Interviewer: What chemical problem does this site pose?

Designer: The target, a DUF2249 domain-containing protein from Streptomyces, mixes greasy side chains with charges of both signs. A binder has to cover the former without stranding the latter. Every structure and binding effect here is computed, so however plausible, none is a measurement.

Interviewer: The target sequence is MKRAPVIVHPPSTGGRRVTLHGHDLGRALRPGDVAAILRRAGFSTARFVWEDTGVIEWRDGGPDTWQMP

The starting design, a 78-residue minibinder, is SSISFRRLLREIARKRDERVRNRGKYTVAEAKRRARRAARRAIRAAGGPPTPGQLQDIDPYVELMFDAVEEADAELRA

Here is the predicted structure of the unmutated complex.
Amino acid sequence: MKRAPVIVHPPSTGGRRVTLHGHDLGRALRPGDVAAILRRAGFSTARFVWEDTGVIEWRDGGPDTWQMP
Amino acid sequence: SSISFRRLLREIARKRDERVRNRGKYTVAEAKRRARRAARRAIRAAGGPPTPGQLQDIDPYVELMFDAVEEADAELRA
């Protein structure tokens, strides 16, 4: 089973926590914030095939879900 | 939906990879413009005209996915 290096955790107060290989990089309020967070952390896409394997795993809601239930 | 967002990322990656294969034929700046257009088309195909929020989300991903290509181009010029 493939595992995505980037996890966007479920929505919570203050947004969605973003981790890279388990390291907490901060919280995002929208999909673009995730990319900005990754760039600040120095995340390189050079080594990843960005096709159907998914670099980002969205837990308990996709990129369109930002409010707590 | 996650399907339309995944397609957006795939289209950006496709334009990035196309530029790598065609280094010297057009600039990274032009490749980014093409990637932004492809991303907008992917959003439109999935749900109609992009919202301002969806448009706002495109550029961060284009920049993220082109960082390595831009760095490699700079190294070749150095």
């Amino acid at each position: 089973m493939k595992r995505a290096p980037v996890i966007v955790h479920p929505p919570s107060t203050g947004g969605r926590r973003v981790t890279l290989h388990g390291h907490d990089l901060g919280r995002a309020l929208r999909p673009g914030d995730v990319a900005a967070i990754l760039r600040r952390a120095g995340f390189s896409t050079a080594r990843f095939v960005w096709e159907d394997t998914g670099v980002i795993e969205w837990r308990d809601g996709g990129p369109d879900t930002w409010q707590m239930p | 939906s996650s399907i339309s967002f995944r397609r957006l990322l795939r289209e950006i990656a496709r334009k990035r990879d196309e530029r790598v294969r065609n280094r010297g034929k057009y600039t990274v700046a032009e490749a980014k413009r093409r990637a932004r257009r492809a991303a907008r088309r992917a959003i439109r195909a999935a749900g109609g005209p992009p919202t301002p929020g969806q448009l706002q989300d495109i550029d961060p991903y284009v920049e993220l996915m082109f960082d390595a290509v831009e760095e490699a181009d700079a190294e070749l010029r150095a």

What does the swap Tyr61Leu do to the binder?

Designer: Tyr61, on its third helix, lies against the target's Pro31 and Ala35 and hydrogen-bonds to the Pro31 backbone. With leucine, predicted binding is improved, and the swap is kept. Leu61 meets the target's Trp50, as the binder's Phe5 now does too. Covering that indole seems worth more than the lost bond.

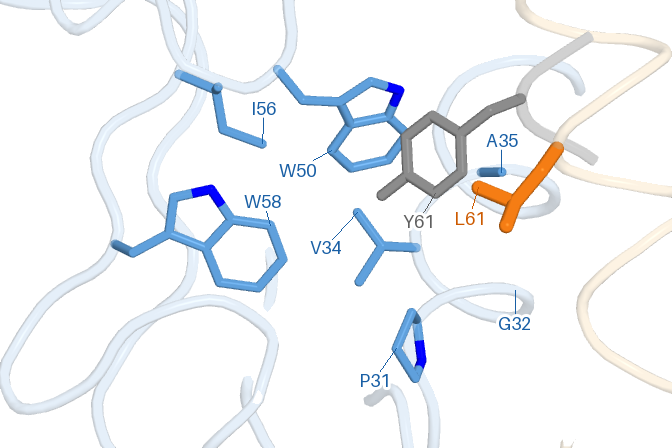
Tyr61Leu near the target's Pro31, Ala35 and Trp50, with the old side chain gray, the new one orange and target residues blue. The close-ups each come from a single predicted structure, whose polar contacts are dashed; the text follows the consensus of the predictions, so the two can differ.

Interviewer: What about Phe5Ile with Pro60Asp?

Designer: Phe5, on the first helix, covers the target's Pro31, Trp50 and Pro63, while Pro60 rests on its Gly32 and Ala36. Predicted binding is reduced. Ile5 misses Trp50, and Asp60 brings negative charge close to the target's Asp33. Either could be responsible.

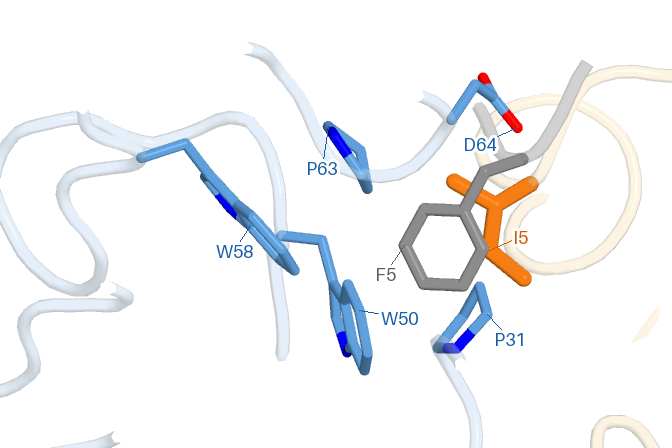
Phe5Ile beside the target's Pro31, Trp50 and Pro63.

Interviewer: And Pro60Asn with Met65Glu?

Designer: Pro60 again starts on the target's Gly32 and Ala36, and Met65 leans on its Trp50. Predicted binding is greatly improved, making this the best design so far. Asn60 keeps the packing and hydrogen-bonds to the Gly32 backbone. Glu65 touches the target's Thr45 and hydrogen-bonds to Trp50. Both probably satisfy polar groups at the interface, though I can't divide the credit.

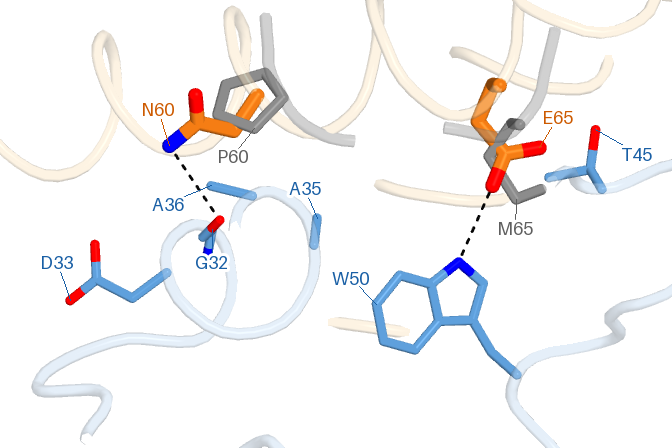
Pro60Asn and Met65Glu with the target's Gly32, Ala36, Thr45 and Trp50.

Interviewer: How do Gln56Tyr, Leu61Met and Glu63Trp fare together?

Designer: Gln56 grazes the target's Arg30 and Asp33, Leu61 sits on its Trp50, and Glu63 forms a salt bridge with its Arg39. Predicted binding is sharply reduced. Tyr56 bonds to Asp33 and Trp63 lies against Arg39, but that salt bridge is gone and Met61 hardly reaches Trp50. The binder's Asn60 and Glu65 also lose their hydrogen bonds, which the added bulk apparently cannot repay.

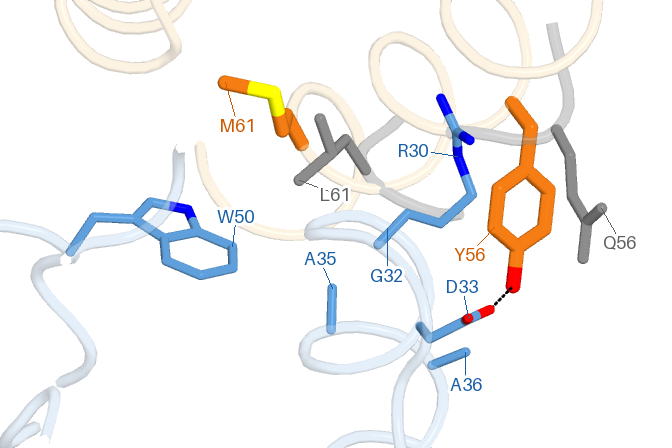
Gln56Tyr and Leu61Met near the target's Arg30, Asp33 and Trp50.

Interviewer: What happens with Ile3Lys and Glu65Thr?

Designer: Ile3, in a loop, only brushes the target's Asp64, while Glu65 hydrogen-bonds to its Trp50. The pair leaves predicted binding much reduced. Lys3 is just as peripheral, and Thr65 scarcely meets Trp50. I suspect threonine is too short to make the bond.

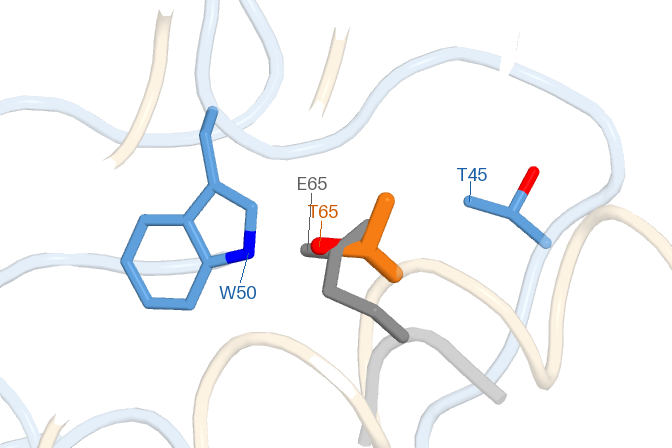
Glu65Thr beside the target's Thr45 and Trp50.

Interviewer: Suppose the swaps are Phe5Leu, Gly53Gln and Glu65Ala.

Designer: Phe5 and Glu65 both contact the target's Trp50, and Gly53 sits lightly by its Arg30. Predicted binding is greatly reduced. The variant has no reliable placement on the target, so there are no contacts to explain the loss, although alanine cannot supply the glutamate's hydrogen bond.

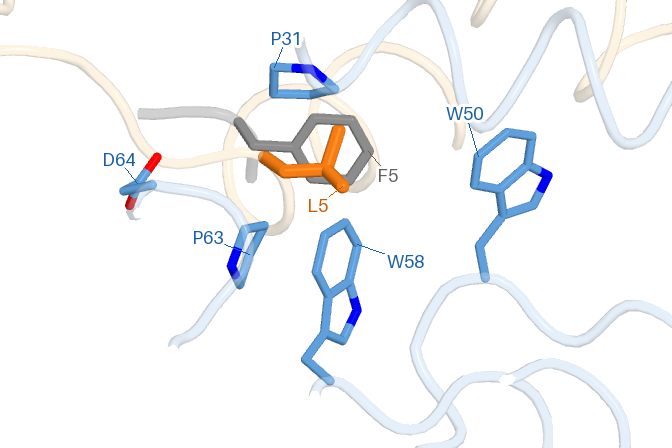
Phe5Leu with the target's Pro31, Trp50 and Pro63.

Interviewer: What of Ala13Arg, Glu63Asp and Glu75Arg?

Designer: Ala13 and Glu75 have no lasting target contact, and Glu63 pairs with the target's Arg39. Here predicted binding is improved, and all three swaps carry forward. Arg13 forms a salt bridge with the target's Glu51, while the binder's Arg6 loses its own. Asp63 keeps the Arg39 bridge, and Arg75 stays clear. The binder's Leu61 also gains the target's Pro31 and Gly32, and Leu64 gains its Phe48. Closer seating may explain the gain, but no swap is isolated.

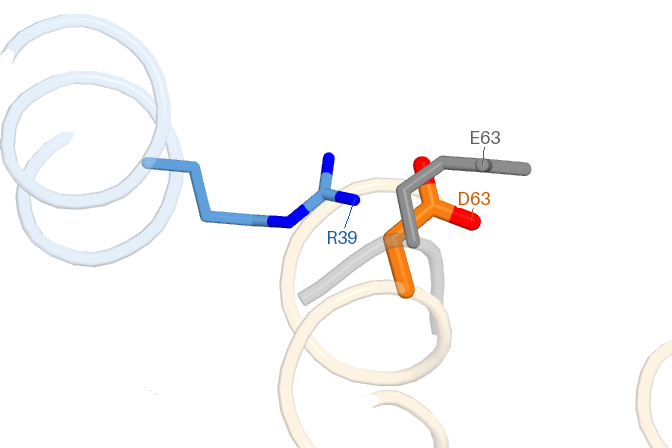
Glu63Asp beside the target's Arg39.

Interviewer: How about Leu9Tyr with Leu64Ala?

Designer: Leu9 touches the target's Trp50, and Leu64 nestles among its Ala35, Thr45, Phe48 and Trp50. Against the best design so far, predicted binding is heavily reduced. Tyr9 still meets Trp50, but Ala64 touches only the target's Arg39. The binder's Arg13 and Asp63 lose their salt bridges, and Glu65 its hydrogen bond. A hollow left by the leucine is the likely trouble.

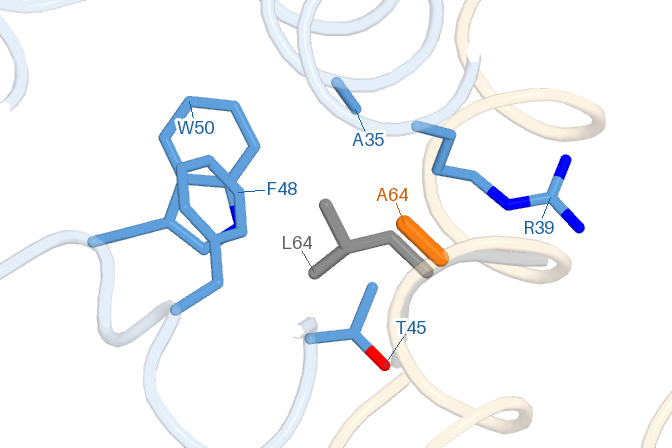
Leu64Ala among the target's Ala35, Thr45, Phe48 and Trp50.

Interviewer: And Asp57Gln alone?

Designer: Asp57 lies against the target's Arg30 and hydrogen-bonds to its Gly32 backbone. This one swap leaves predicted binding greatly reduced. No trustworthy pose emerges, so I can only infer that a short, negative side chain suits this spot between an arginine and the start of a target helix.

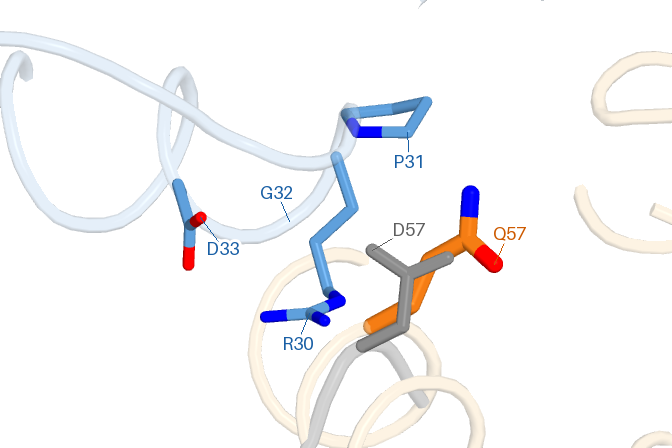
Asp57Gln, laid onto the earlier design's pose, near the target's Arg30 and Gly32.

Interviewer: What about Asp57Glu with Ala68Ile?

Designer: Asp57 has those same contacts, and Ala68 rests on the target's Ala46. Predicted binding is strongly reduced. Glu57 retains the Gly32 bond, while Ile68 meets the target's Thr45 and Phe48 instead of Ala46. The binder's Leu61 leaves the target's Pro31, and Asp67 loses a hydrogen bond to Thr45. Either larger side chain might be nudging the helix.

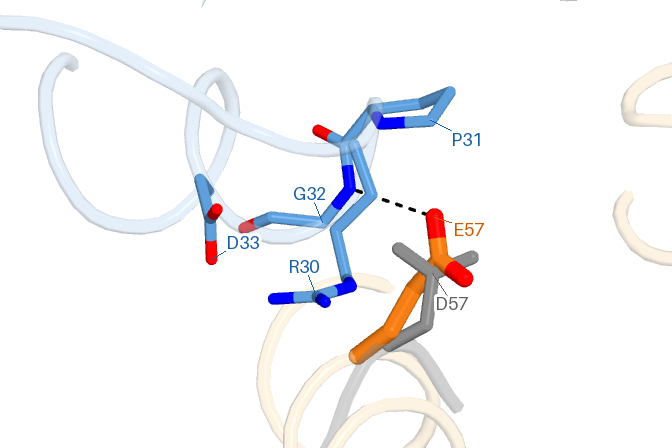
Asp57Glu near the target's Arg30, Pro31 and Gly32.

Interviewer: Take Leu64Ile, Glu65Val and Ala68Phe.

Designer: Leu64 reaches the target's Phe48 and Trp50, Glu65 bonds to that tryptophan, and Ala68 touches its Ala46. Together the swaps leave predicted binding far reduced. Ile64 meets only the target's Ala35 and Arg39, and neither Val65 nor Phe68 holds a contact. Greasiness alone seems no substitute for shape and a hydrogen bond.

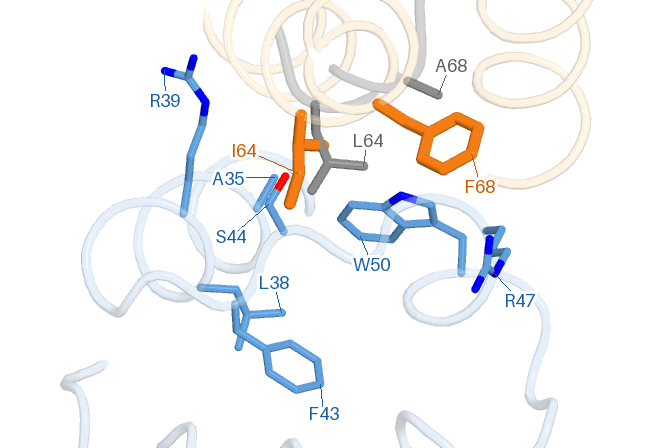
Leu64Ile and Ala68Phe near the target's Ala35, Arg39 and Trp50.

Interviewer: What does Asn60Glu do?

Designer: Asn60 lies on the target's Gly32 and bonds to its backbone. With glutamate, predicted binding is greatly reduced. Glu60 touches the target's Gly32 and Ala36 without that bond, and the binder's Leu61 slips off Pro31 and Gly32. An amide can donate a hydrogen bond where a carboxylate cannot, and the target's nearby Asp33 may repel the charge.

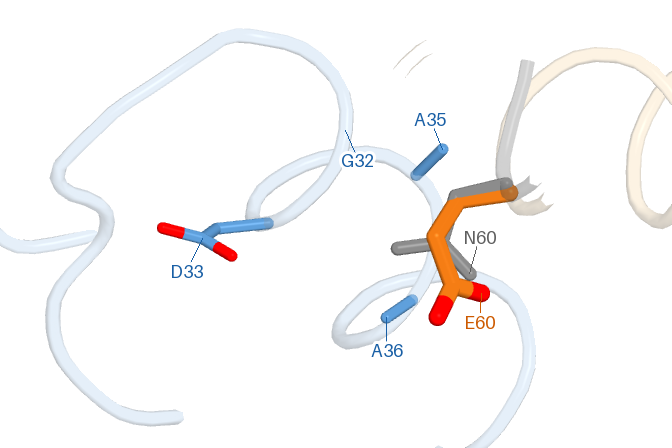
Asn60Glu with the target's Gly32, Asp33 and Ala36.

Interviewer: And Phe5Ile, Gln56Glu and Glu65Tyr?

Designer: Phe5 and Glu65 engage the target's Trp50, while Gln56 skims its Arg30 and Asp33. There is a large reduction in predicted binding. Ile5 again misses Trp50, and Glu56 makes no stable contact. Tyr65 lies against Trp50 and bonds to its backbone, but that apparently falls short of offsetting the other changes.

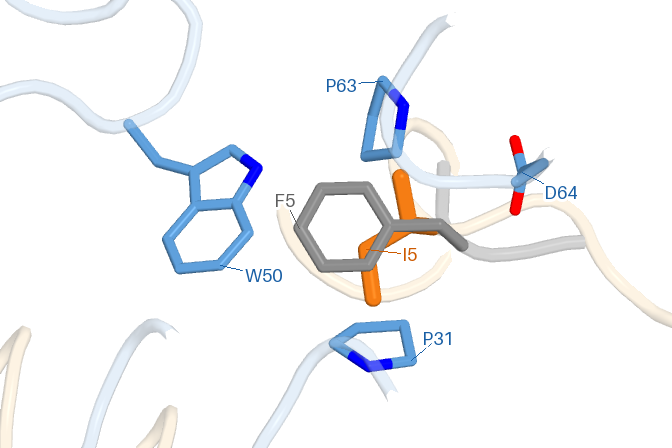
Phe5Ile near the target's Pro31, Trp50, Pro63 and Asp64.

Interviewer: What follows from Ala68Arg?

Designer: Ala68 sits against the target's Ala46. Predicted binding is essentially unchanged, so alanine stays. Arg68 keeps the contact and adds a hydrogen bond to the Ala46 backbone, whose value may be offset by the cost of restraining a long, flexible side chain.

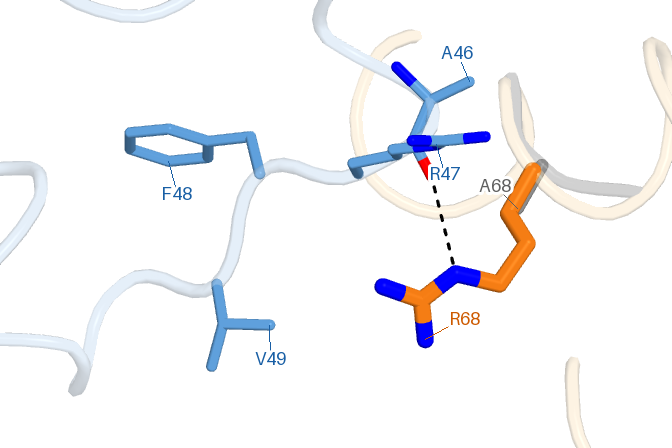
Ala68Arg beside the target's Ala46, Arg47 and Phe48.

Interviewer: How does Phe5Leu go with Leu64His?

Designer: Phe5 covers the target's Pro31, Trp50 and Pro63, and Leu64 spans its Ala35, Thr45, Phe48 and Trp50. Predicted binding is reduced. Both replacements keep those partners, and His64 adds bonds to the Thr45 and Phe48 backbones. However, the binder's Asn60 loses its hydrogen bond and Asp63 its salt bridge. The polar ring may fit at its neighbours' expense, though Leu5 could contribute.

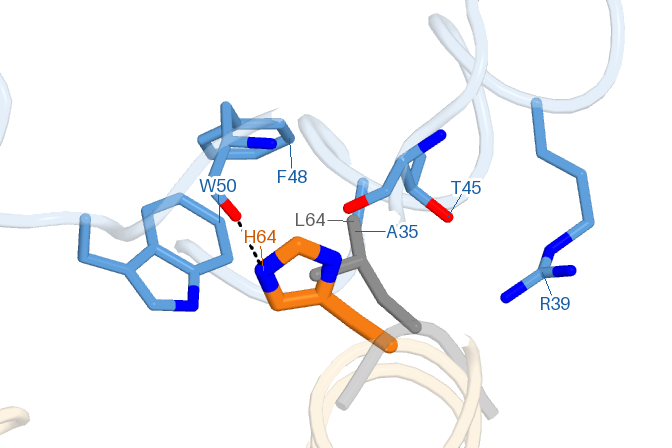
Leu64His among the target's Ala35, Thr45, Phe48 and Trp50.

Interviewer: And Asn60Gly with Asp63Glu?

Designer: Asn60 bonds to the target's Gly32 backbone, and Asp63 pairs with its Arg39. Predicted binding is markedly reduced. Gly60 makes only glancing contact, and Glu63 touches Arg39 without a salt bridge. Glutamate makes that bridge in earlier designs, so I suspect the missing amide more, along with glycine's tendency to loosen helices.

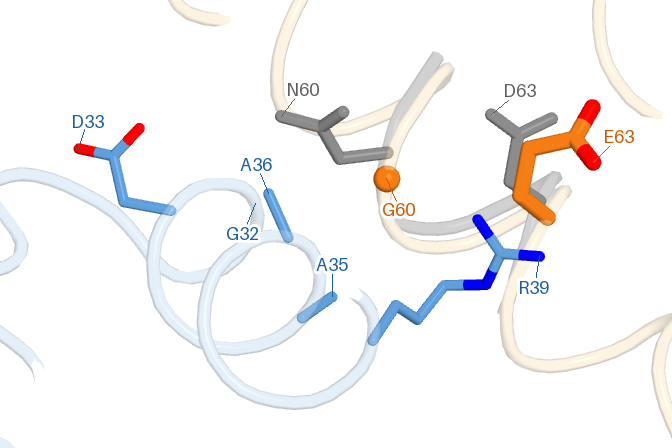
Asn60Gly and Asp63Glu near the target's Gly32, Ala35 and Arg39.

Interviewer: Which design comes out best overall?

Designer: The one carrying Ala13Arg, Pro60Asn, Tyr61Leu, Glu63Asp, Met65Glu and Glu75Arg. Its predicted binding is greatly improved over the start, and its interface is modelled with confidence.

Its sequence is SSISFRRLLREIRRKRDERVRNRGKYTVAEAKRRARRAARRAIRAAGGPPTPGQLQDIDNLVDLEFDAVEEADARLRA

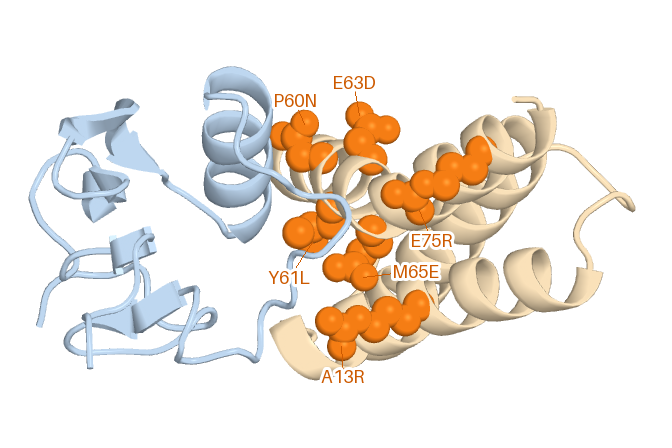
The whole final complex, with the target pale blue, the binder pale orange and side chains that differ from the start as orange spheres.

Interviewer: So what does this target want from a binder?

Designer: The predictions favor a greasy cluster around the target's Trp50, supplied by the binder's Phe5, Leu9, Leu61 and Leu64, with Leu64 also reaching the target's Phe48. They favor precise polar partners around it: the binder's Asp57 and Asn60 for the target's Gly32 backbone, and Glu65 for Trp50. Charges pair at the rim, the binder's Asp63 and Asp67 with the target's Arg39, and Arg13 with its Glu51.

They disfavor glutamine at binder position 57 and negative charge at 60. Less certainly, since these swaps come in groups, they argue against shrinking 64, shortening 65, or placing isoleucine at 5 or bulky hydrophobes at 68. Extra contacts seem to help only when the existing fit survives.